Substitutions in an antibody Fv against a bacterial carrier domain

The target was a bacterial carrier domain-containing protein, possibly a single domain of a larger chain. The modelled site covered the end of one helix, the loop that follows it, and a neighbouring patch around a second helix.

Target sequence: MSELRDKVRNFIIENFLFGSDNGLKDETSFLDEGVIDSTGVLELVSFIEETFGIAVEDEELIPENLDSIKNIVGYLERKI

Starting Fv: VH: QITLKESGPTLVKPTQTLTLTCTVSGFSVAGYIVHWIRQPPGKALEWLGVISKLSHTRYNAAFMSRLTITKDNSKNQVVLTMNNMDPVDTATYYCARQDTVIMQIDYWGQGTLVTVSS VL: DIQMTQSPSSLSASVGDRVTITCKASQDIDDDLAWYQQKPGKAPKLLIYDASNIFTGVPDRFSGSGYGTDFTFTISSLQPEDIATYFCQQIFNTALTFGQGTKLEIK

The two are predicted to dock like this:
Amino acid sequence: MSELRDKVRNFIIENFLFGSDNGLKDETSFLDEGVIDSTGVLELVSFIEETFGIAVEDEELIPENLDSIKNIVGYLERKI
Amino acid sequence: QITLKESGPTLVKPTQTLTLTCTVSGFSVAGYIVHWIRQPPGKALEWLGVISKLSHTRYNAAFMSRLTITKDNSKNQVVLTMNNMDPVDTATYYCARQDTVIMQIDYWGQGTLVTVSS
Amino acid sequence: DIQMTQSPSSLSASVGDRVTITCKASQDIDDDLAWYQQKPGKAPKLLIYDASNIFTGVPDRFSGSGYGTDFTFTISSLQPEDIATYFCQQIFNTALTFGQGTKLEIK
């Protein structure tokens, strides 16, 4: 969904990249590139829950779901 | 009407700490990214640092040991602190808002001239 | 840092003239380039964002183009109220950098 992707991408750019895209791609690993740290993961989860009206369970806090725009969009598509 | 206004001392002695306050109106600092930028006389604009909506900060590497940017959402204010001022730091200092839809700086304050001299 | 080289540094033109200012980035910045107008003693004003998009409320005589490293700002028909300094700025990365500015005067 382009709307889901755009919301996720904008959140990352606004809050962790200071409004600059810095070459951010959908597959860019947040952990490997240092885009988000452990505190930032909590902020990301809060954004997801508030924006999309879902609950992120503790066992879902894994890189396969959260470590890139692509992973987050795929996770959201499975949960919505 | 969106405005930003820089306030603080206009004359600072070498080695002193500069504190500038950016007071905004027409929007909440909680919803926007705010930059501090300066312009030395006769020179190009020079980016100092930025504070995100969630209060994460990034600083220009040339100044990062001397800079602190903080904000107070309840007062709608962003504060720049710059330690150990030197005459080469004489400049007009601006705060500027970055819009989160177009991802560009869309509104600037009028700036305040800070002179550093004995 | 990404260096922004702007030219010319000053420009004098007549009302009704087409005015062109250029900005060159030291590396590819996609279209992450903005143009600003600043009048003496006044706040800078955003005119163009993403290299070619005209900001809300800006007259359509102002335009921009470019992608990558070479960018152009144009005033299609110069008006008396356009006397100002114009500068470019990249936002491709967080360490923002600016052109030196072009002082525009009317003959």

All structures and binding effects described here were computed, and nothing was measured. Residues are numbered sequentially along each chain, with the binder's marked VH or VL.

In the starting model, VH side chains gathered around target Phe18, while VH Lys53 formed a salt bridge with target Glu14. CDR-L3 hydrogen bonded to the target loop from Leu17 to Asn22. Each mutant was compared with the baseline, the best design up to that point.

VH I33R, in CDR-H1, came out far behind in the prediction. The isoleucine had rested against target Glu14 and Phe18, and the mutant could not be placed reliably on the target. Although arginine could in principle pair with the glutamate, its long, charged side chain probably fitted poorly beside the phenyl ring.

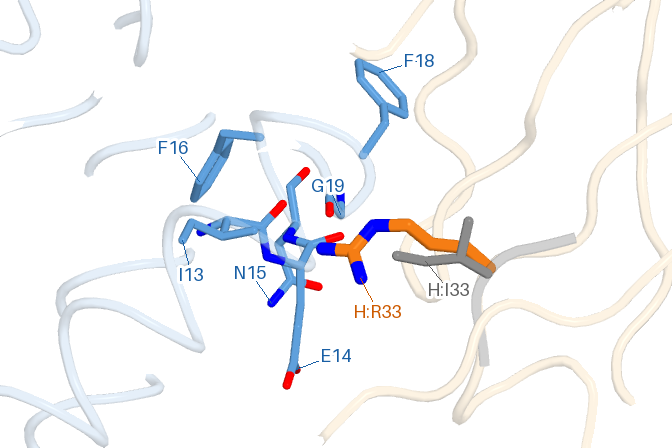
VH I33R overlaid on the baseline pose near target Glu14 and Phe18, with the old side chain gray, the new one orange and target residues blue. Only one of the repeated predictions is pictured each time, with dashes for its possible hydrogen bonds; only those that persist from model to model count as bonds in the text.

VL N93T, in CDR-L3, left predicted binding about the same. The asparagine's backbone had hydrogen bonded to target Ser20, whereas threonine only grazed Ser20 and Asn22. That bond seemed dispensable in this setting, and the baseline was kept.

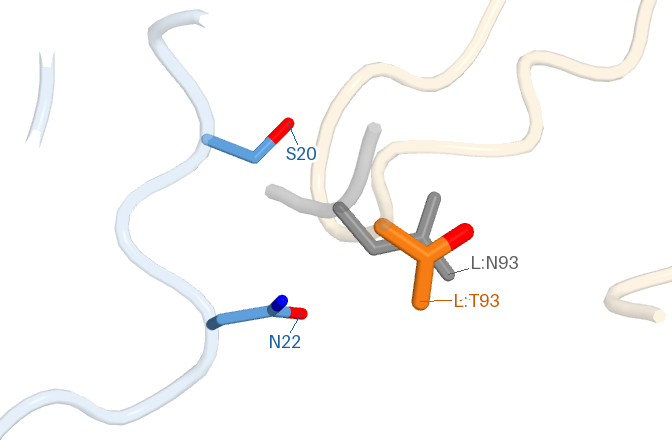
VL N93T with target Ser20 and Asn22.

For VH R58K, in CDR-H2, the predicted effect was neutral. Lysine lay against target Phe18 as arginine had, suggesting that either long, basic side chain could cover the ring. A new hydrogen bond from VH Gln98 to the target Phe18 backbone brought no clear benefit.

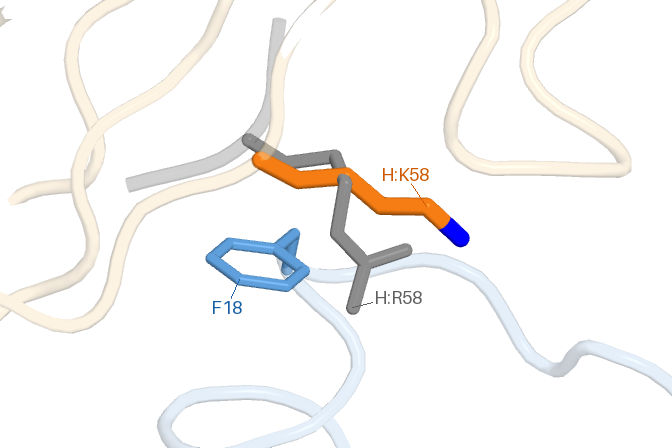
VH R58K beside target Phe18.

VH L54K was predicted to weaken binding. This CDR-H2 leucine had sat against target Asn15 and Glu43, and the lysine mutant gave no dependable bound arrangement. Despite the nearby acid, the position may have been better served by nonpolar bulk than by a flexible positive charge.

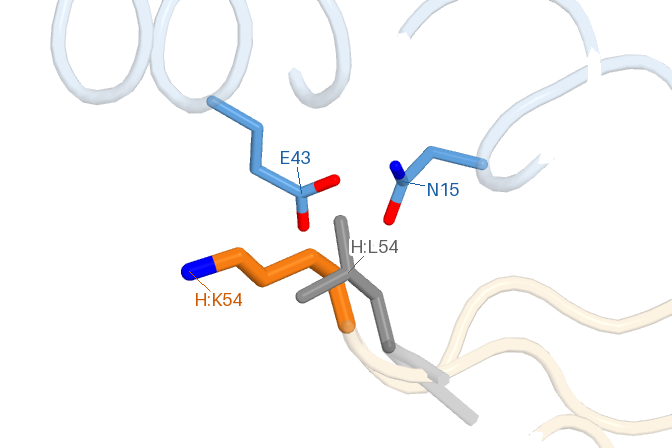
VH L54K with target Asn15 and Glu43.

VL N93Q came out ahead in the prediction and became the baseline. Glutamine kept the backbone hydrogen bond to target Ser20, while neighbouring VL Phe92 gained both a backbone-to-backbone hydrogen bond and close contact with target Asp21. The longer amide may have helped indirectly, by letting CDR-L3 settle against the target loop.

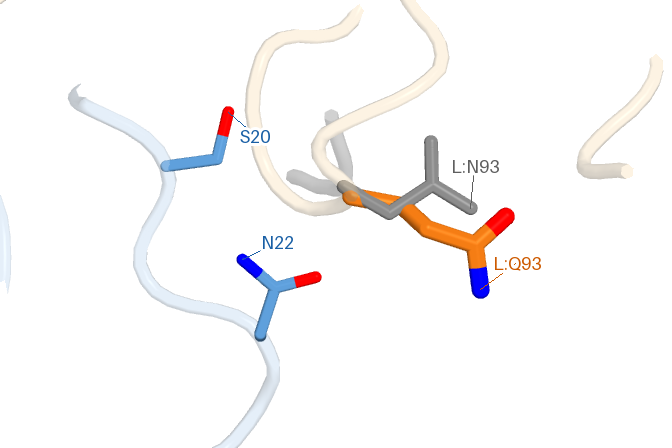
VL N93Q with target Ser20 and Asn22.

VH T57Y, in CDR-H2, made no appreciable difference to the prediction. Tyrosine, like threonine, only brushed target Phe18, so the added ring apparently found little to engage. VH Lys53 gained packing against target Glu14, but the substitution was not retained.

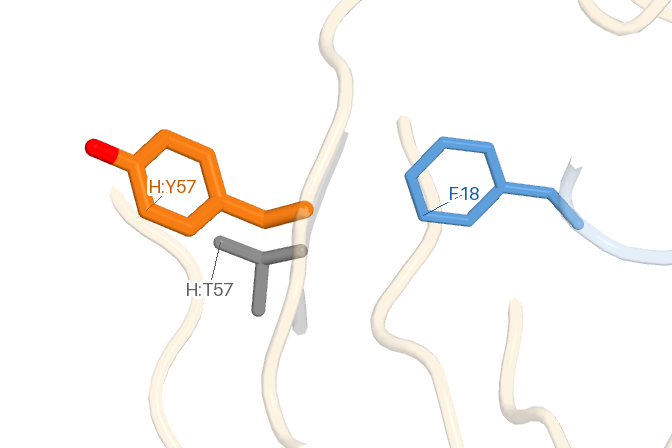
VH T57Y near target Phe18.

The predicted effect of VL Q93L was strongly negative. The glutamine's backbone had bonded to target Ser20, and no trustworthy complex emerged with leucine. Since leucine offers the same backbone groups, and asparagine, threonine and glutamine had all been tolerated, a polar side chain probably mattered to the loop's shape or solvation.

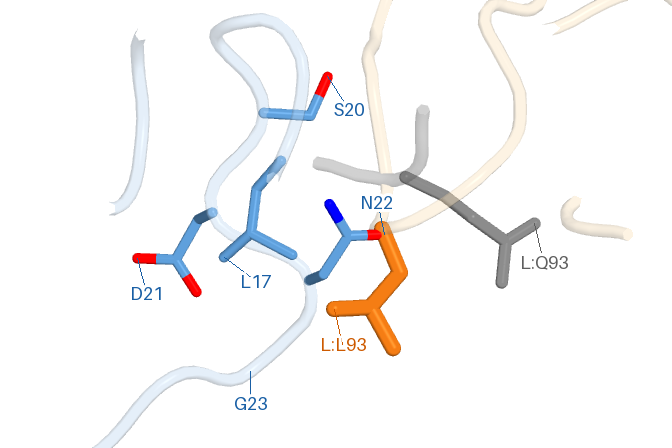
VL Q93L overlaid on the baseline pose near target Ser20, Asp21 and Asn22.

VH I33N came out level with the baseline in the prediction and was set aside. Isoleucine's contact with target Glu14 and Phe18 gave way to a hydrogen bond to the Glu14 backbone, and VH Gln98 switched its bond from the backbone of target Gly19 to that of Phe18. A compact polar residue was therefore acceptable, which pointed to length or charge as arginine's problem.

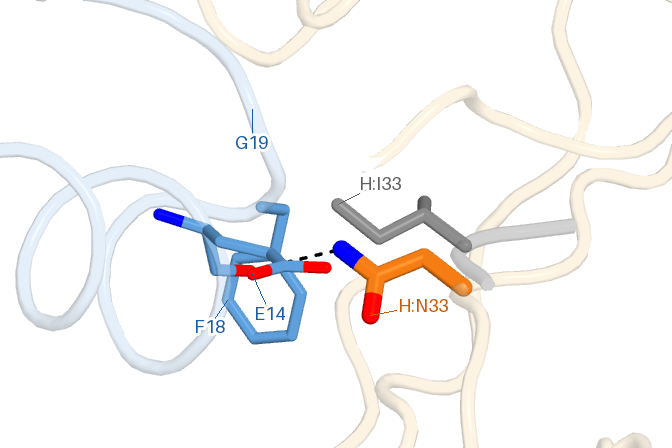
VH I33N with target Glu14, Phe18 and Gly19.

VL L96N, in CDR-L3, neither strengthened nor weakened predicted binding. Both residues made only marginal contact with target Ser20, and the new amide found no hydrogen bond to the target. Leucine stayed.

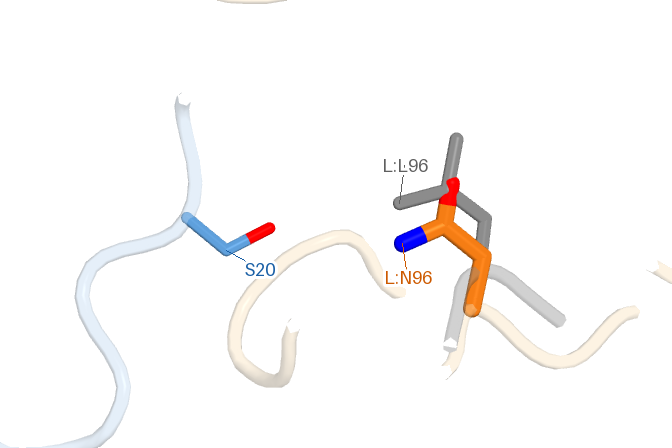
VL L96N near target Ser20.

With VH L54F, the prediction was essentially unchanged. Phenylalanine took over leucine's contacts with target Asn15 and Glu43, consistent with a preference for a hydrophobic residue here. Elsewhere, VH Ile33 and VH Thr100 lost their packing against target Glu14, and VH Gln98 again moved its bond from target Gly19 to Phe18. The baseline was kept.

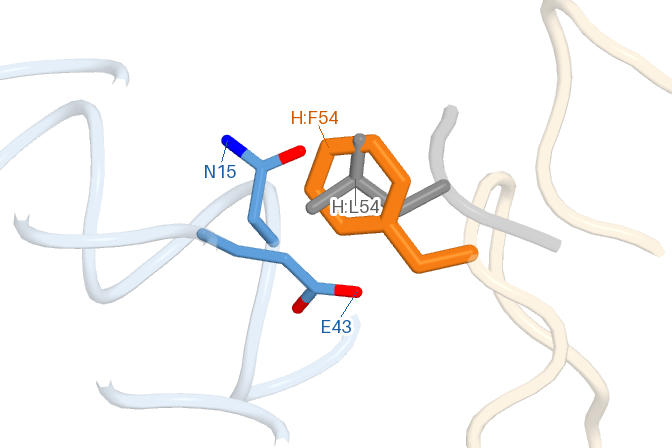
VH L54F with target Asn15 and Glu43.

VL D32K, in CDR-L1, was predicted to strengthen binding and was carried forward. The original aspartate had put a negative charge close to target Asp21. Lysine made only glancing contact with that residue and formed no salt bridge, so the gain most likely came from relieving repulsion, perhaps with some longer-range attraction.

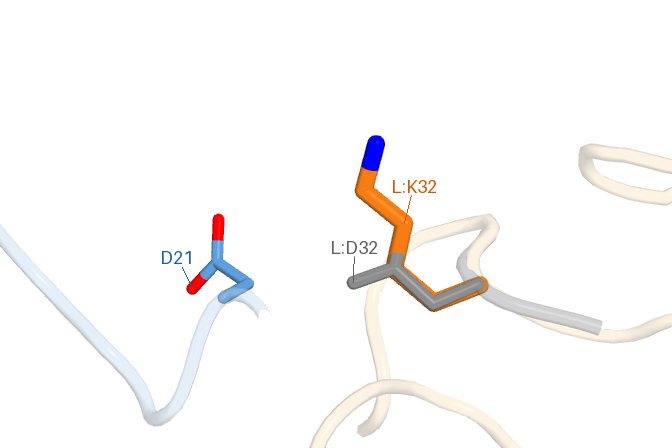
VL D32K near target Asp21.

VL T94L fell far behind the new baseline in the prediction. This CDR-L3 threonine had touched target Phe18, hydrogen bonded to the Leu17 backbone, and bonded to Asn22 through both its side chain and its backbone. Leucine kept only the Phe18 contact. The bonds from VH Gln98 to target Gly19 and from VL Phe92 to target Asp21 also disappeared, and VL Asp30 no longer sat near Asp21. Replacing a small hydroxyl-bearing residue with a larger nonpolar one appeared to loosen the hold on the whole loop, outweighing any relief of repulsion.

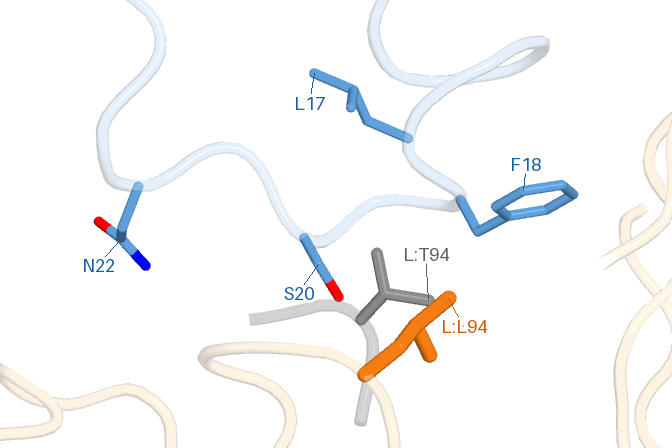
VL T94L with target Leu17, Phe18, Ser20 and Asn22.

For VH Q98L, in CDR-H3, the predicted effect was positive, and the mutant became the baseline. Glutamine had lain against target Gly19 and hydrogen bonded to its backbone, whereas leucine merely skimmed Phe18. These contacts did not explain the gain. One possibility was that shielding the amide from water had cost more than its hydrogen bond returned.

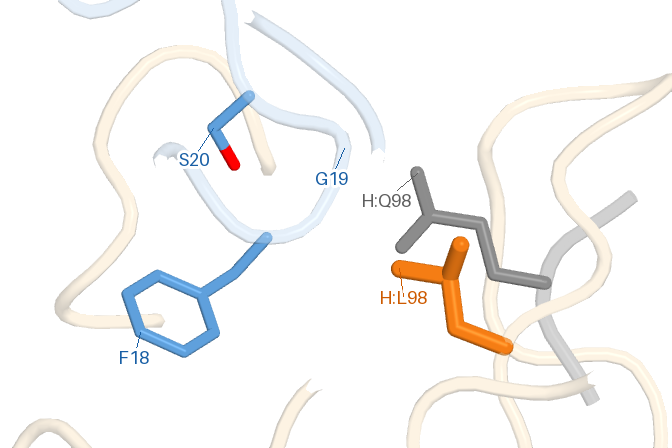
VH Q98L with target Phe18, Gly19 and Ser20.

VH V101E, also in CDR-H3, had no evident effect on predicted binding and was dropped. Neither residue made lasting contact with the target, which probably explained why an extra negative charge was tolerated against so acidic a site.

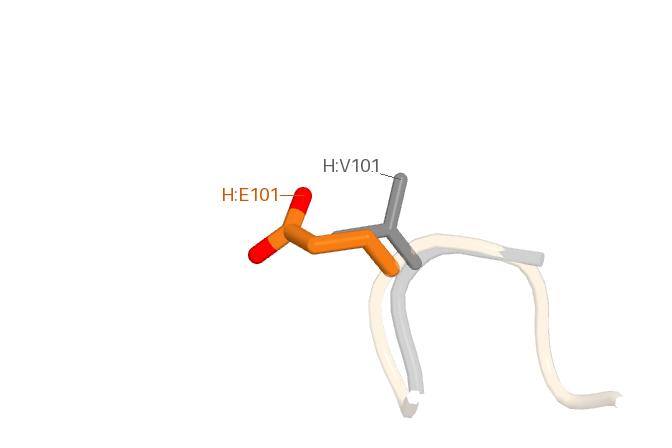
VH V101E, with no target residue near enough to be drawn.

VH V50M was predicted to weaken binding severely. The CDR-H2 valine had been one of the residues surrounding target Phe18, and the methionine mutant could not be positioned with confidence. Both side chains are hydrophobic, so the likelier cause was extra length crowding the space occupied by the ring.

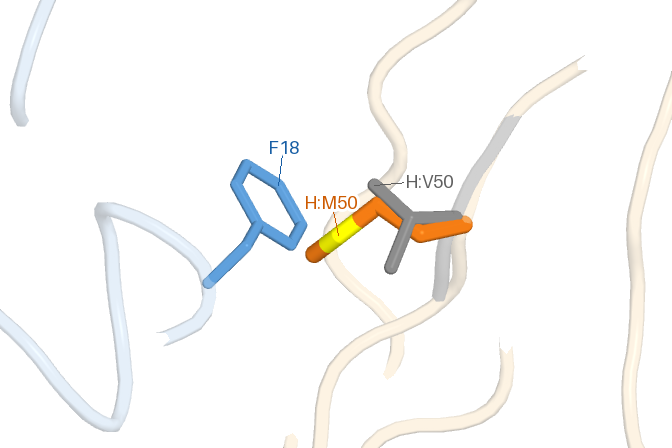
VH V50M overlaid on the baseline pose beside target Phe18.

VH H56F, in CDR-H2, came out behind in the prediction. Histidine had pressed against target Phe16 and Phe18 while hydrogen bonding to Glu43. Phenylalanine kept the aromatic contacts and also lay against target Thr39 and Glu43, but could not supply the bond. Broader packing apparently did not compensate for depriving the carboxylate of its polar partner.

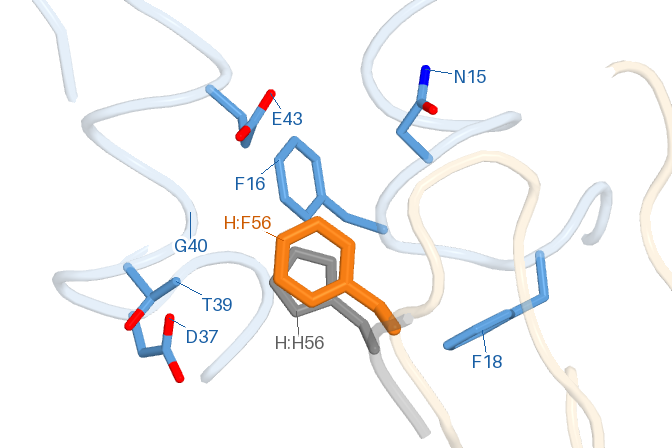
VH H56F with target Phe16, Phe18, Thr39 and Glu43.

VL I91A, in CDR-L3, roughly matched the baseline in the prediction and was not adopted. Alanine preserved the backbone hydrogen bond to target Ser20, suggesting that the main chain did the work at this position.

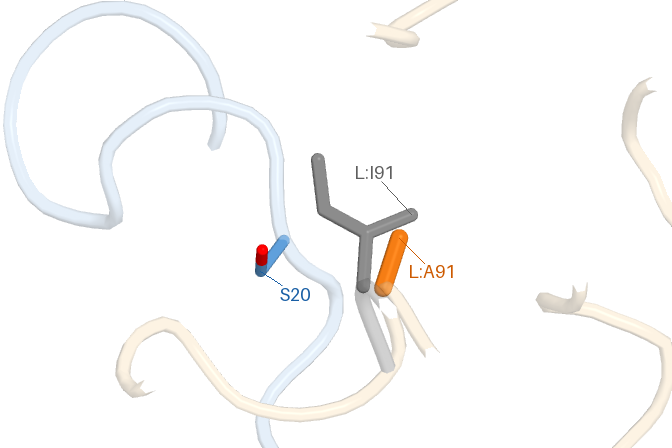
VL I91A beside target Ser20.

The best design overall combined VH Q98L with VL D32K/N93Q. It came out far ahead of the starting Fv in the prediction, although confidence in its modelled interface was moderate.

Final Fv: VH: QITLKESGPTLVKPTQTLTLTCTVSGFSVAGYIVHWIRQPPGKALEWLGVISKLSHTRYNAAFMSRLTITKDNSKNQVVLTMNNMDPVDTATYYCARLDTVIMQIDYWGQGTLVTVSS VL: DIQMTQSPSSLSASVGDRVTITCKASQDIDDKLAWYQQKPGKAPKLLIYDASNIFTGVPDRFSGSGYGTDFTFTISSLQPEDIATYFCQQIFQTALTFGQGTKLEIK

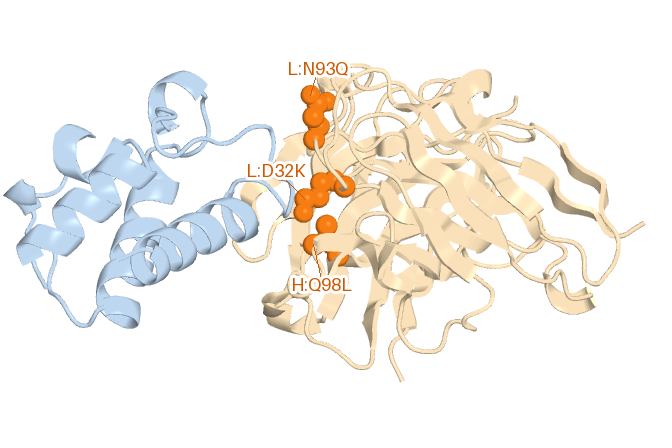
The whole final complex, with the target pale blue, the binder pale orange and the side chains of VH Q98L and VL D32K/N93Q as orange spheres.

Taken together, the predictions favored a binder that fitted closely around target Phe18 and hydrogen bonded along the adjoining loop. On VH, that meant a small valine at position 50, a compact isoleucine or asparagine at 33, and arginine or lysine at 58 against the ring. Near target Glu43, they favored a hydrophobic residue at VH 54 and a histidine at VH 56 that could both pack and hydrogen bond. Leucine was preferred to glutamine at VH 98, for uncertain reasons. The salt bridge from VH Lys53 to target Glu14 remained in the final model but was never tested.

On VL, the predictions favored backbone hydrogen bonds from positions 91 to 94 to target Ser20, Asp21 and Asn22, supported by threonine at VL 94 and a polar residue, preferably glutamine, at VL 93. Lysine was preferred to aspartate at VL 32, facing target Asp21. The choices to avoid were arginine at VH 33, methionine at VH 50, lysine at VH 54, phenylalanine at VH 56, and leucine in place of the polar residues at VL 93 and 94.